Mutating a nanobody against a bacterial superoxide dismutase

The nanobody covered a patch of its target, a bacterial superoxide dismutase (possibly a single domain of it), made up of one face of a helix, the loop leading into it, and neighbouring strands. All structures and binding effects described here were computed, and none was measured.

Target sequence: MKIIAIEKEFKDVDWSNKSDILEQEARHVHGLYISEYLREIYFTEDNNAVLIMECKSLEHAKEILDELPLVKAKLIKFKIMQLNPYSGYKRIIKKDNIQEK

Starting nanobody: QVQLVETGGGLVQPGGSLRLSCAASGFISGKIYIGWARQVPGKGLEWVSYILGDTDAKYQDSVKGRFTISRDNAKSTVYLQMNSLKPEDTAVYYCATANALEIFFGGVSSWGQGTQVTVSS

Modelled complex:
């Protein structure tokens, strides 16, 4: 199942003295990439992460994200949504078993 | 979008000092590192020093005890005080930003045009 996760920072977070937890976060994100749960990661202009994930379900994706150091510390949260394939190409694909019009 | 402008480079004798300044414009998230990377002639780009907030500073081993990074929150300015300069510190110095993942892999998000530092050689 393909999932998008969009980071939301909690209001008024003080990022001073957070370099150690940010390093732990980066190590954890790297582990998710190597294990293939995380497929792609991008950052918006506001430096919010956008993750493309491959998981069993939305519940599984939430469990994975809840283990992130910044989520456990309640500094960030994610909005998650299932992504479905683009289906519009079916309108232009000709198949042998499609009857003539 | 962040724009970064470096000043303070120049020619200095070994043992001398320089202070680099970086004026940052635009929004910088509180979880973004800002600091200094350098391009040593014949070598790749390397992080020298970076800071998160105004007190959480990190340094490359070769500059520890000689260089000090600081940040003026009121002016959106980052400084690198370089003392006891050596010929091997000769490089183009770039002010740069990175998120934690980029720092972990030695990458950058944004950088300026750079300022040349030459130590008497």
């Amino acid at each position: 199942m393909k999932i998008i996760a969009i980071e939301k920072e909690f209001k008024d977070v003080d990022w001073s003295n957070k370099s150690d937890i940010l390093e732990q976060e980066a190590r954890h994100v790297h582990g998710l990439y190597i294990s293939e749960y995380l497929r792609e990661i991008y950052f918006t202009e506001d430096n919010n992460a956008v993750l493309i994930m491959e998981c069993k379900s939305l519940e599984h994706a939430k469990e994975i994200l809840d283990e992130l150091p910044l989520v456990k510390a309640k500094l960030i949260k994610f909005k998650i949504m299932q992504l479905n394939p683009y289906s519009g190409y079916k309108r232009i694909i000709k198949k042998d078993n499609i009857q003539e019009k | 979008q962040v724009q970064l402008v470096e000043t303070g480079g120049g020619l200095v004798q070994p043992g001398g000092s320089l202070r680099l300044s970086c004026a940052a414009s635009g929004f910088i998230s509180g979880k973004i590192y800002i600091g200094w990377a350098r391009q040593v002639p014949g070598k790749g780009l390397e992080w020298v020093s970076y800071i998160l907030g105004d007190t959480d500073a990190k340094y490359q081993d070769s500059v520890k005890g000689r260089f000090t990074i600081s940040r003026d929150n009121a002016k959106s300015t980052v400084y690198l005080q370089m003392n006891s300069l050596k010929p091997e510190d000769t490089a183009v110095y770039y002010c740069a930003t990175a998120n934690a993942l980029e720092i972990f892999f030695g990458g950058v998000s944004s950088w300026g045009q750079g300022t040349q530092v030459t130590v008497s050689s």

Residues are numbered sequentially along each chain, without an antibody numbering scheme. In the starting model, the nanobody's CDR1 lay by target E7, E9, W15 and N47. CDR2 met the target from N17 to L22, and CDR3 covered the helix from L22 to H30, along with strand residues I41 and F43. Every mutation was in the nanobody, and each candidate was built from and compared with the reference, the best design up to that point.

Candidate 1. K31F, D56S and K58R together ranked worse. In CDR1, K31 had formed salt bridges with target E7 and E9. In CDR2, D56 had hydrogen-bonded to target K18 and S19, and K58 had paired with target D20. Phenylalanine cannot form a salt bridge and serine lacks aspartate's charge, although arginine stays positive. The candidate could not be placed reliably on the target, so its contacts were unknown, and the starting design remained the reference.

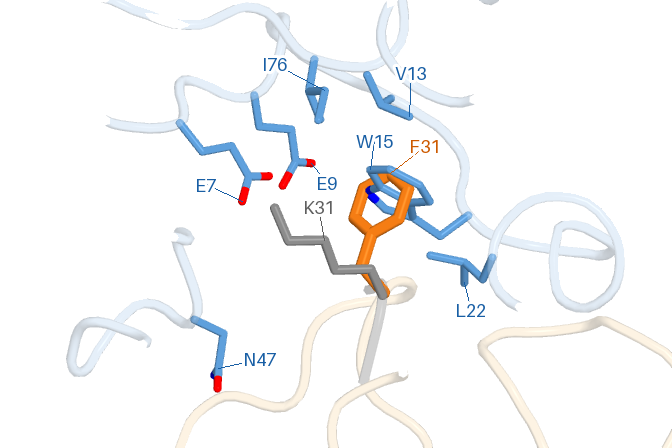
K31F laid onto the earlier design's pose near target E7, E9 and W15, with the old side chain gray, the new one orange and target residues blue. Only one of the repeated predictions is pictured each time, with dashes for its possible hydrogen bonds; the discussion ignores those that don't recur across predictions.

Candidate 2. Y33F, in CDR1, came out ahead in the prediction and became the reference. Removing the hydroxyl cost a hydrogen bond to the backbone of target S19, but the ring still rested against target S19 and L22. Elsewhere, nanobody L101, F104 and F105 gained contacts with target F43, E23 and A26, respectively, while T55 lost its hydrogen bond to target N17 and F104 left target R27. The ring apparently mattered more than the hydroxyl, whose removal may have let the loops settle differently.

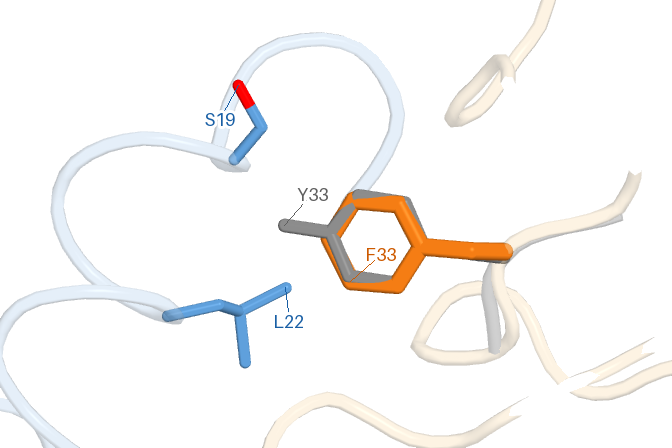
Y33F beside target S19 and L22.

Candidate 3. The combination of K31I, F33T and L101F was far inferior by the score. It removed the charge facing target E7 and E9 and the ring against target L22. It also enlarged the CDR3 side chain nestled among target A26, V29, I41 and F43. No dependable binding geometry emerged, and any of these mutations could have been responsible.

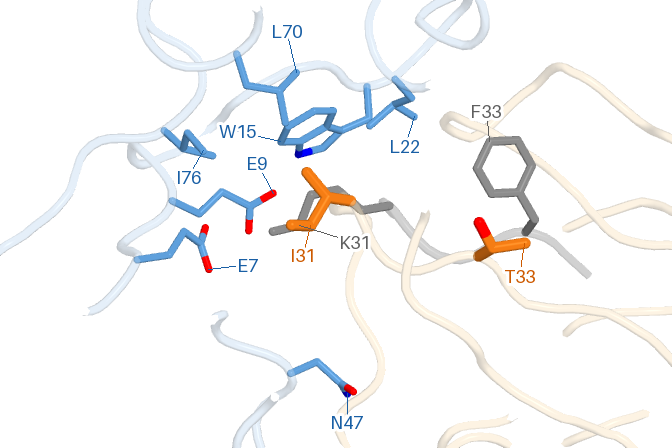
K31I and F33T with target E7, E9, W15 and L22.

Candidate 4. F104V, in CDR3, ranked better and was carried forward. The phenylalanine had been in contact with target E23, whereas valine lay along E23, A26 and R27 of the helix. Nanobody Y50 gained a hydrogen bond to target E23 and K31 touched target L22, though F105 lost target A26. The gain plausibly came from a closer fit along the helix and the new polar contact.

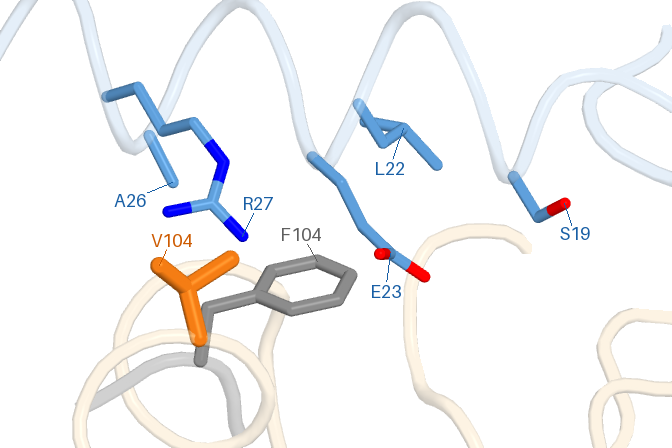
F104V with target E23, A26 and R27.

Candidate 5. With G30F, D56P and L101G, the design fell far behind in the prediction. G30 in CDR1 had only grazed target W15. Proline at 56 could not reproduce aspartate's hydrogen bonds to target S19, and glycine at 101 left no side chain to meet target A26, V29 and F43. Both losses were plausible causes, but the placement was too uncertain to tell.

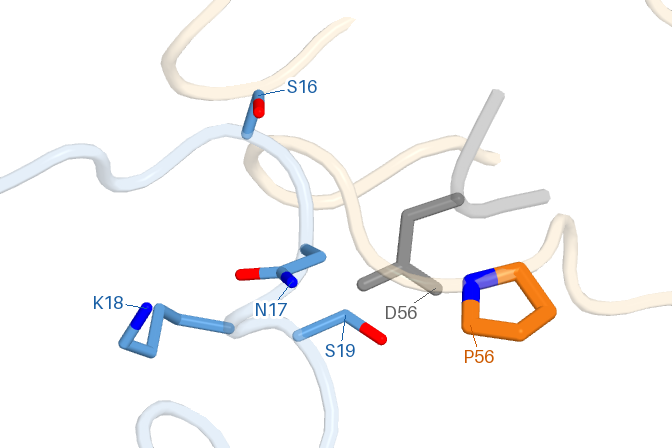
D56P laid onto the earlier design's pose beside target S16, N17, K18 and S19.

Candidate 6. F33L, G53R and D56E ranked far worse as a set. The ring against target S19 and L22 became a branched chain, a CDR2 glycine close to target S16 became a bulky cation, and the acid bonded to target S19 grew by one carbon. Crowding at the target loop was conceivable, although the model offered no trustworthy arrangement to confirm it.

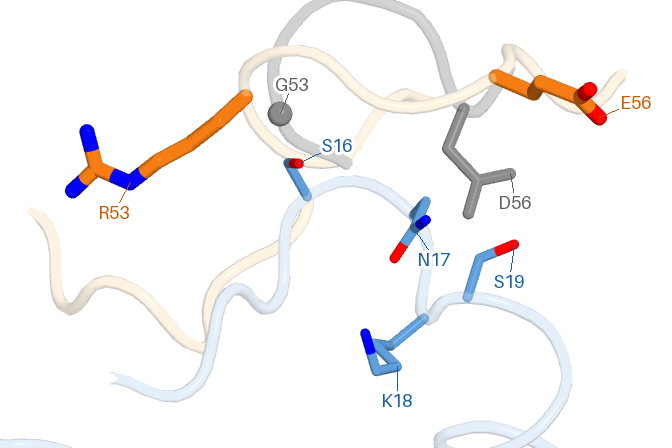
D56E and G53R laid onto the earlier design's pose beside target S16 through S19.

Candidate 7. L101V was inferior by the score. Leucine had reached target A26, V29 and F43, but valine kept only A26. Both side chains are hydrophobic, so the likely problem was length: valine fell short of the nonpolar surface between helix and strand. The reference kept its leucine.

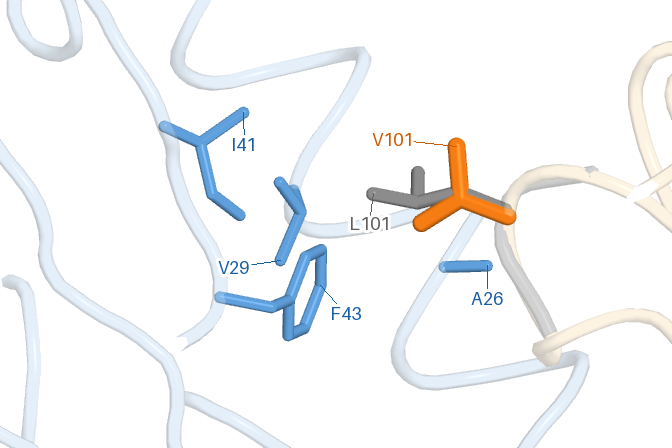
L101V with target A26, V29, I41 and F43.

Candidate 8. D54E, in CDR2, ranked about level with the reference and was not kept. Neither acid made a lasting contact with the target, so the extra carbon presumably had little to affect.

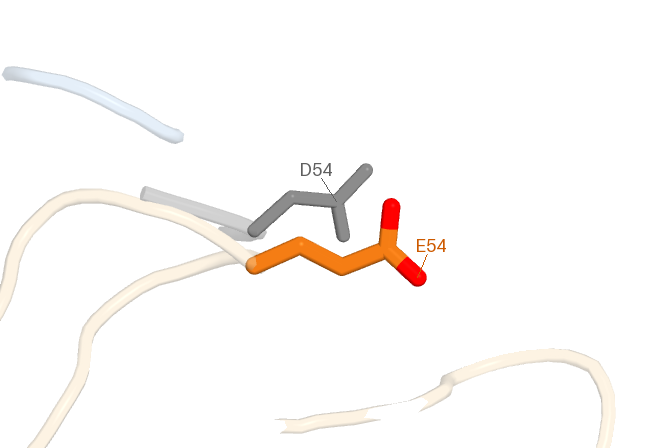
D54E, with no target residue close enough to be drawn.

Candidate 9. S109G left the score essentially unchanged, and the reference stood. This CDR3 position had no consistent target contact as either serine or glycine. Belonging to a CDR does not by itself put a residue in the interface.

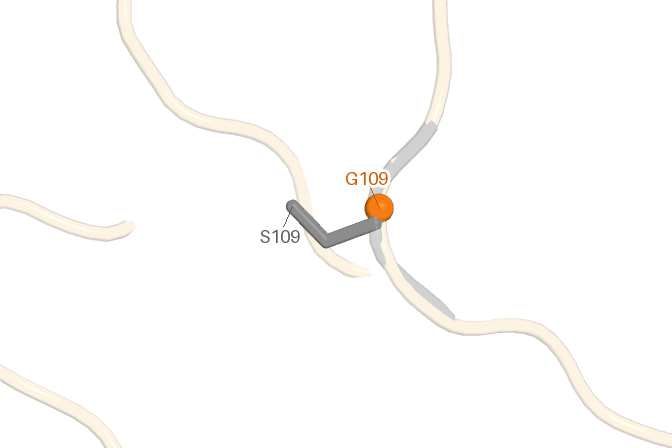
S109G, with no target residue near enough to show.

Candidate 10. L52D, in CDR2, came out far behind in the prediction. Leucine had sat against target K18, S19 and L22, and with aspartate the complex had no well-defined arrangement. A nearby target lysine might seem to invite an acid, but this site probably needed nonpolar bulk, and burying a carboxylate costs it favorable contact with water.

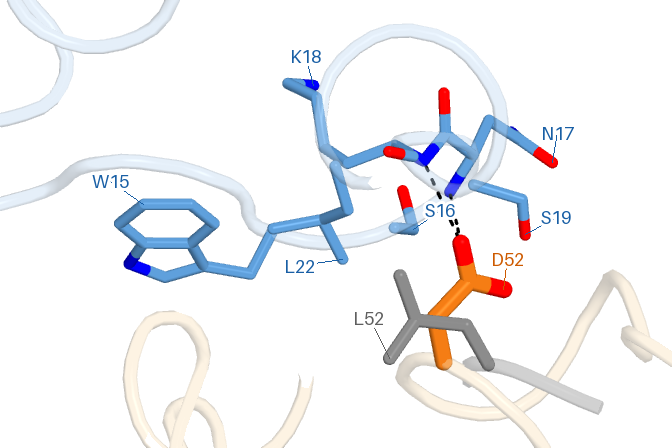
L52D with target K18, S19 and L22.

Candidate 11. K31M ranked far worse. Besides its salt bridges to target E7 and E9, the lysine had touched target W15 and L22 and hydrogen-bonded to the backbone of target N47. Methionine is similarly long and flexible but uncharged, and the candidate could not be positioned with confidence. This single mutation pointed to the charged amino group as the key feature, consistent with the earlier candidates that had lost it.

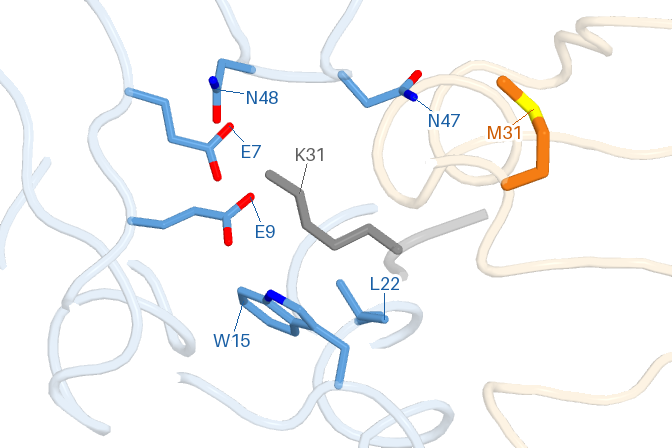
K31M laid onto the earlier design's pose near target E7, E9, W15 and N47.

Candidate 12. Together, G30R, I32T and F105Y were far inferior by the score. In CDR1, R30 only brushed target D14, and T32 lost the contact that isoleucine had made with target N47. In CDR3, Y105 no longer held target H30 as phenylalanine had. Nanobody K31 also left target L22. The interface thinned in both loops, but no one mutation could be singled out.

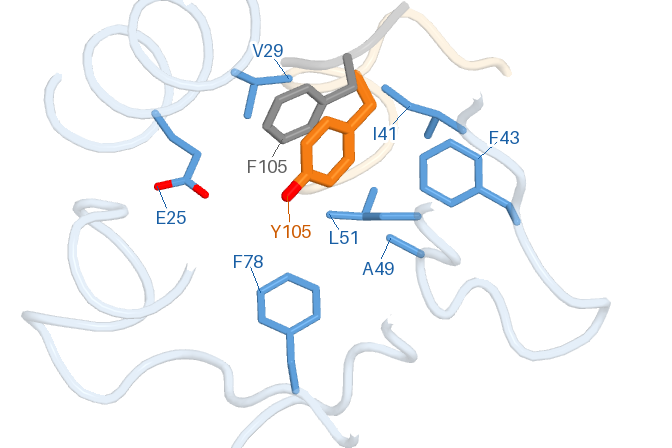
F105Y, with the old binder laid onto the new pose, near target E25, V29, I41 and F43.

Candidate 13. K31V, L101F and I103T put the design far behind in the prediction, with no reliable placement. Losing the lysine that faced target E7 and E9 may have been enough, given K31M. That left the effects of a ring at 101, and of shortening the CDR3 isoleucine that touched target E23, unresolved.

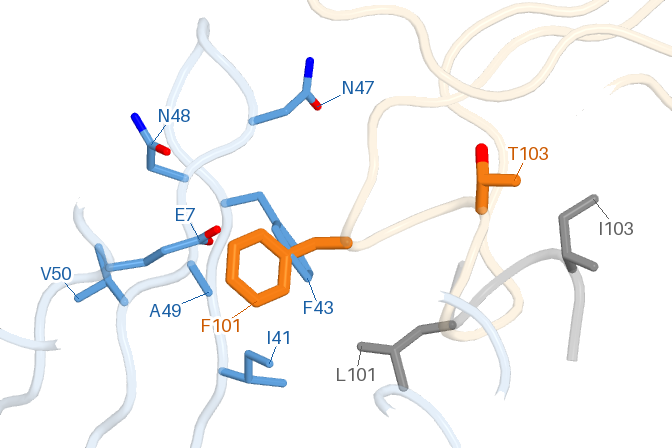
L101F and I103T laid onto the earlier design's pose near target I41, F43 and N47.

Candidate 14. N99W, in CDR3, ranked far worse. Asparagine had made only slight contact with target F43, while tryptophan leaned on target N47. Meanwhile, nanobody I32 lost N47, L101 lost F43 and I103 lost target E23. The large indole seems to have made its contact by displacing its neighbours.

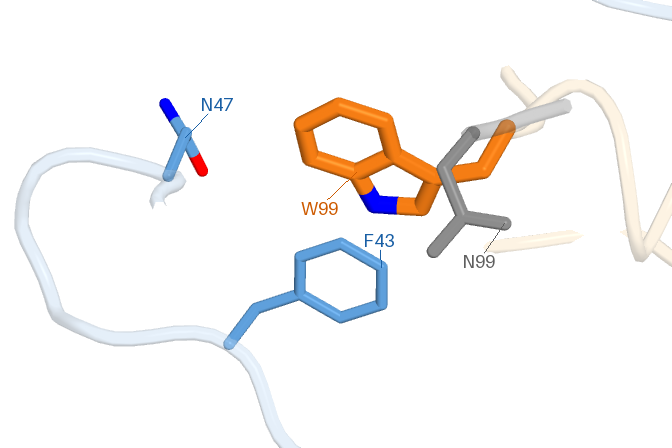
N99W with target F43 and N47.

Candidate 15. S29T, F33I and L52I were jointly far inferior by the score. Serine in CDR1 had touched target N47, and the other two residues had shared target S19 and L22. Each replacement branches close to the backbone, which can alter shape and fit even when polarity is preserved. Without a credible model of the complex, this explanation remained tentative.

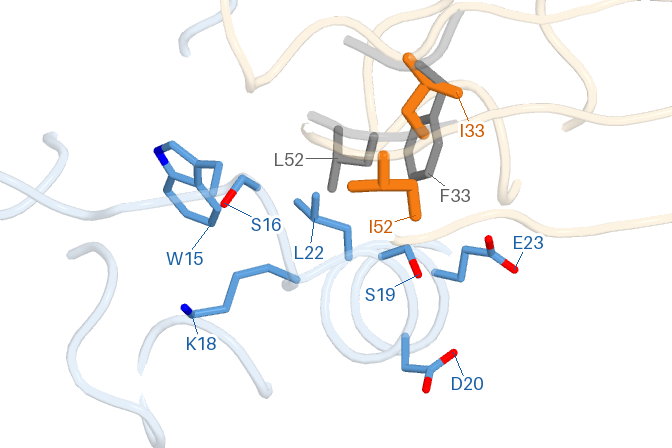
L52I and F33I laid onto the earlier design's pose near target K18, S19 and L22.

Candidate 16. Y50R, L52H and D56S, all in CDR2, came out far behind in the prediction. They replaced the tyrosine bonded to target E23, the leucine against target L22 and the aspartate bonded to target S19. Arginine could in principle pair with E23, but no convincing placement was found, and the individual effects could not be separated.

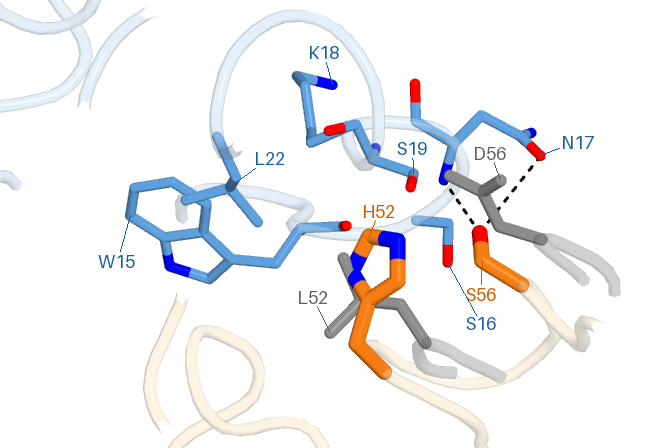
L52H and D56S with target N17, K18, S19 and L22.

Candidate 17. G30A, A57T and V104Y together ranked better and became the reference. A30 made firmer contact with target W15, while position 57 in CDR2 stayed out of steady contact. Y104 gave up target E23, kept A26 and R27, and reached H30, forming a hydrogen bond to it. Nanobody K31 gained a hydrogen bond to target N48, L52 traded target L22 for S16, and I103 lost target E23. The new contacts at 30 and 104 were both plausible contributors, though neither was tested alone. The result also suggested that small size was not a requirement at 104.

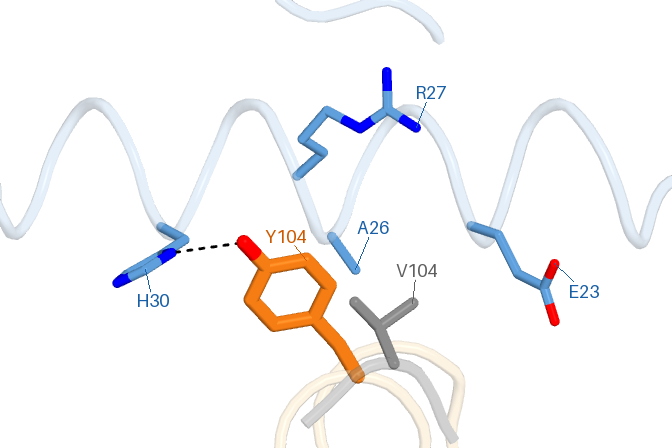
V104Y with target E23, A26, R27 and H30.

Candidate 17 was the best design overall, differing from the start by G30A, Y33F, A57T and F104Y. It ranked far better than the starting nanobody, and its predicted interface was moderately confident.

Final nanobody: QVQLVETGGGLVQPGGSLRLSCAASGFISAKIFIGWARQVPGKGLEWVSYILGDTDTKYQDSVKGRFTISRDNAKSTVYLQMNSLKPEDTAVYYCATANALEIYFGGVSSWGQGTQVTVSS

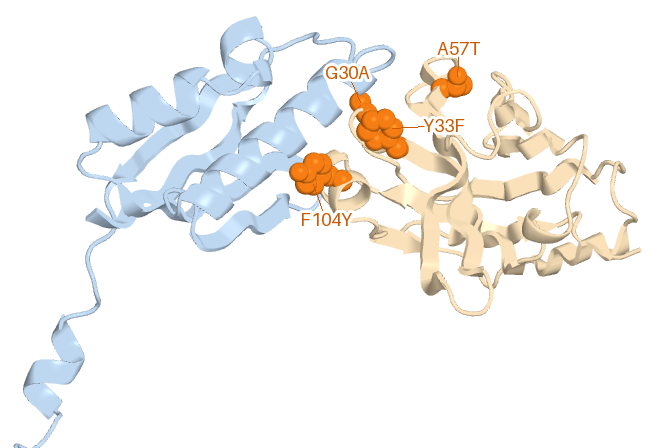
The final complex, with the target pale blue, the nanobody pale orange and side chains that differ from the start as orange spheres.

For this target, the predictions favor a nanobody with lysine at 31 to meet target E7 and E9, and nonpolar side chains of the right shape around it: phenylalanine at 33 against target S19 and L22, leucine at 52 against the target loop, and leucine at 101 reaching target V29 and F43. At 104, valine or tyrosine lay well along the target helix, with tyrosine also bonding to H30. The best design retained Y50, D56 and K58 as polar partners for target E23, S19 and D20, and I32 and F105 against target N47 and H30, although these positions were changed only in combinations. The predictions argue against removing the charge at 31, putting an acid at 52, shortening 101 or crowding 99 with a large ring. The small changes tried at 54 and 109, which made no steady target contact, offered no predicted gain.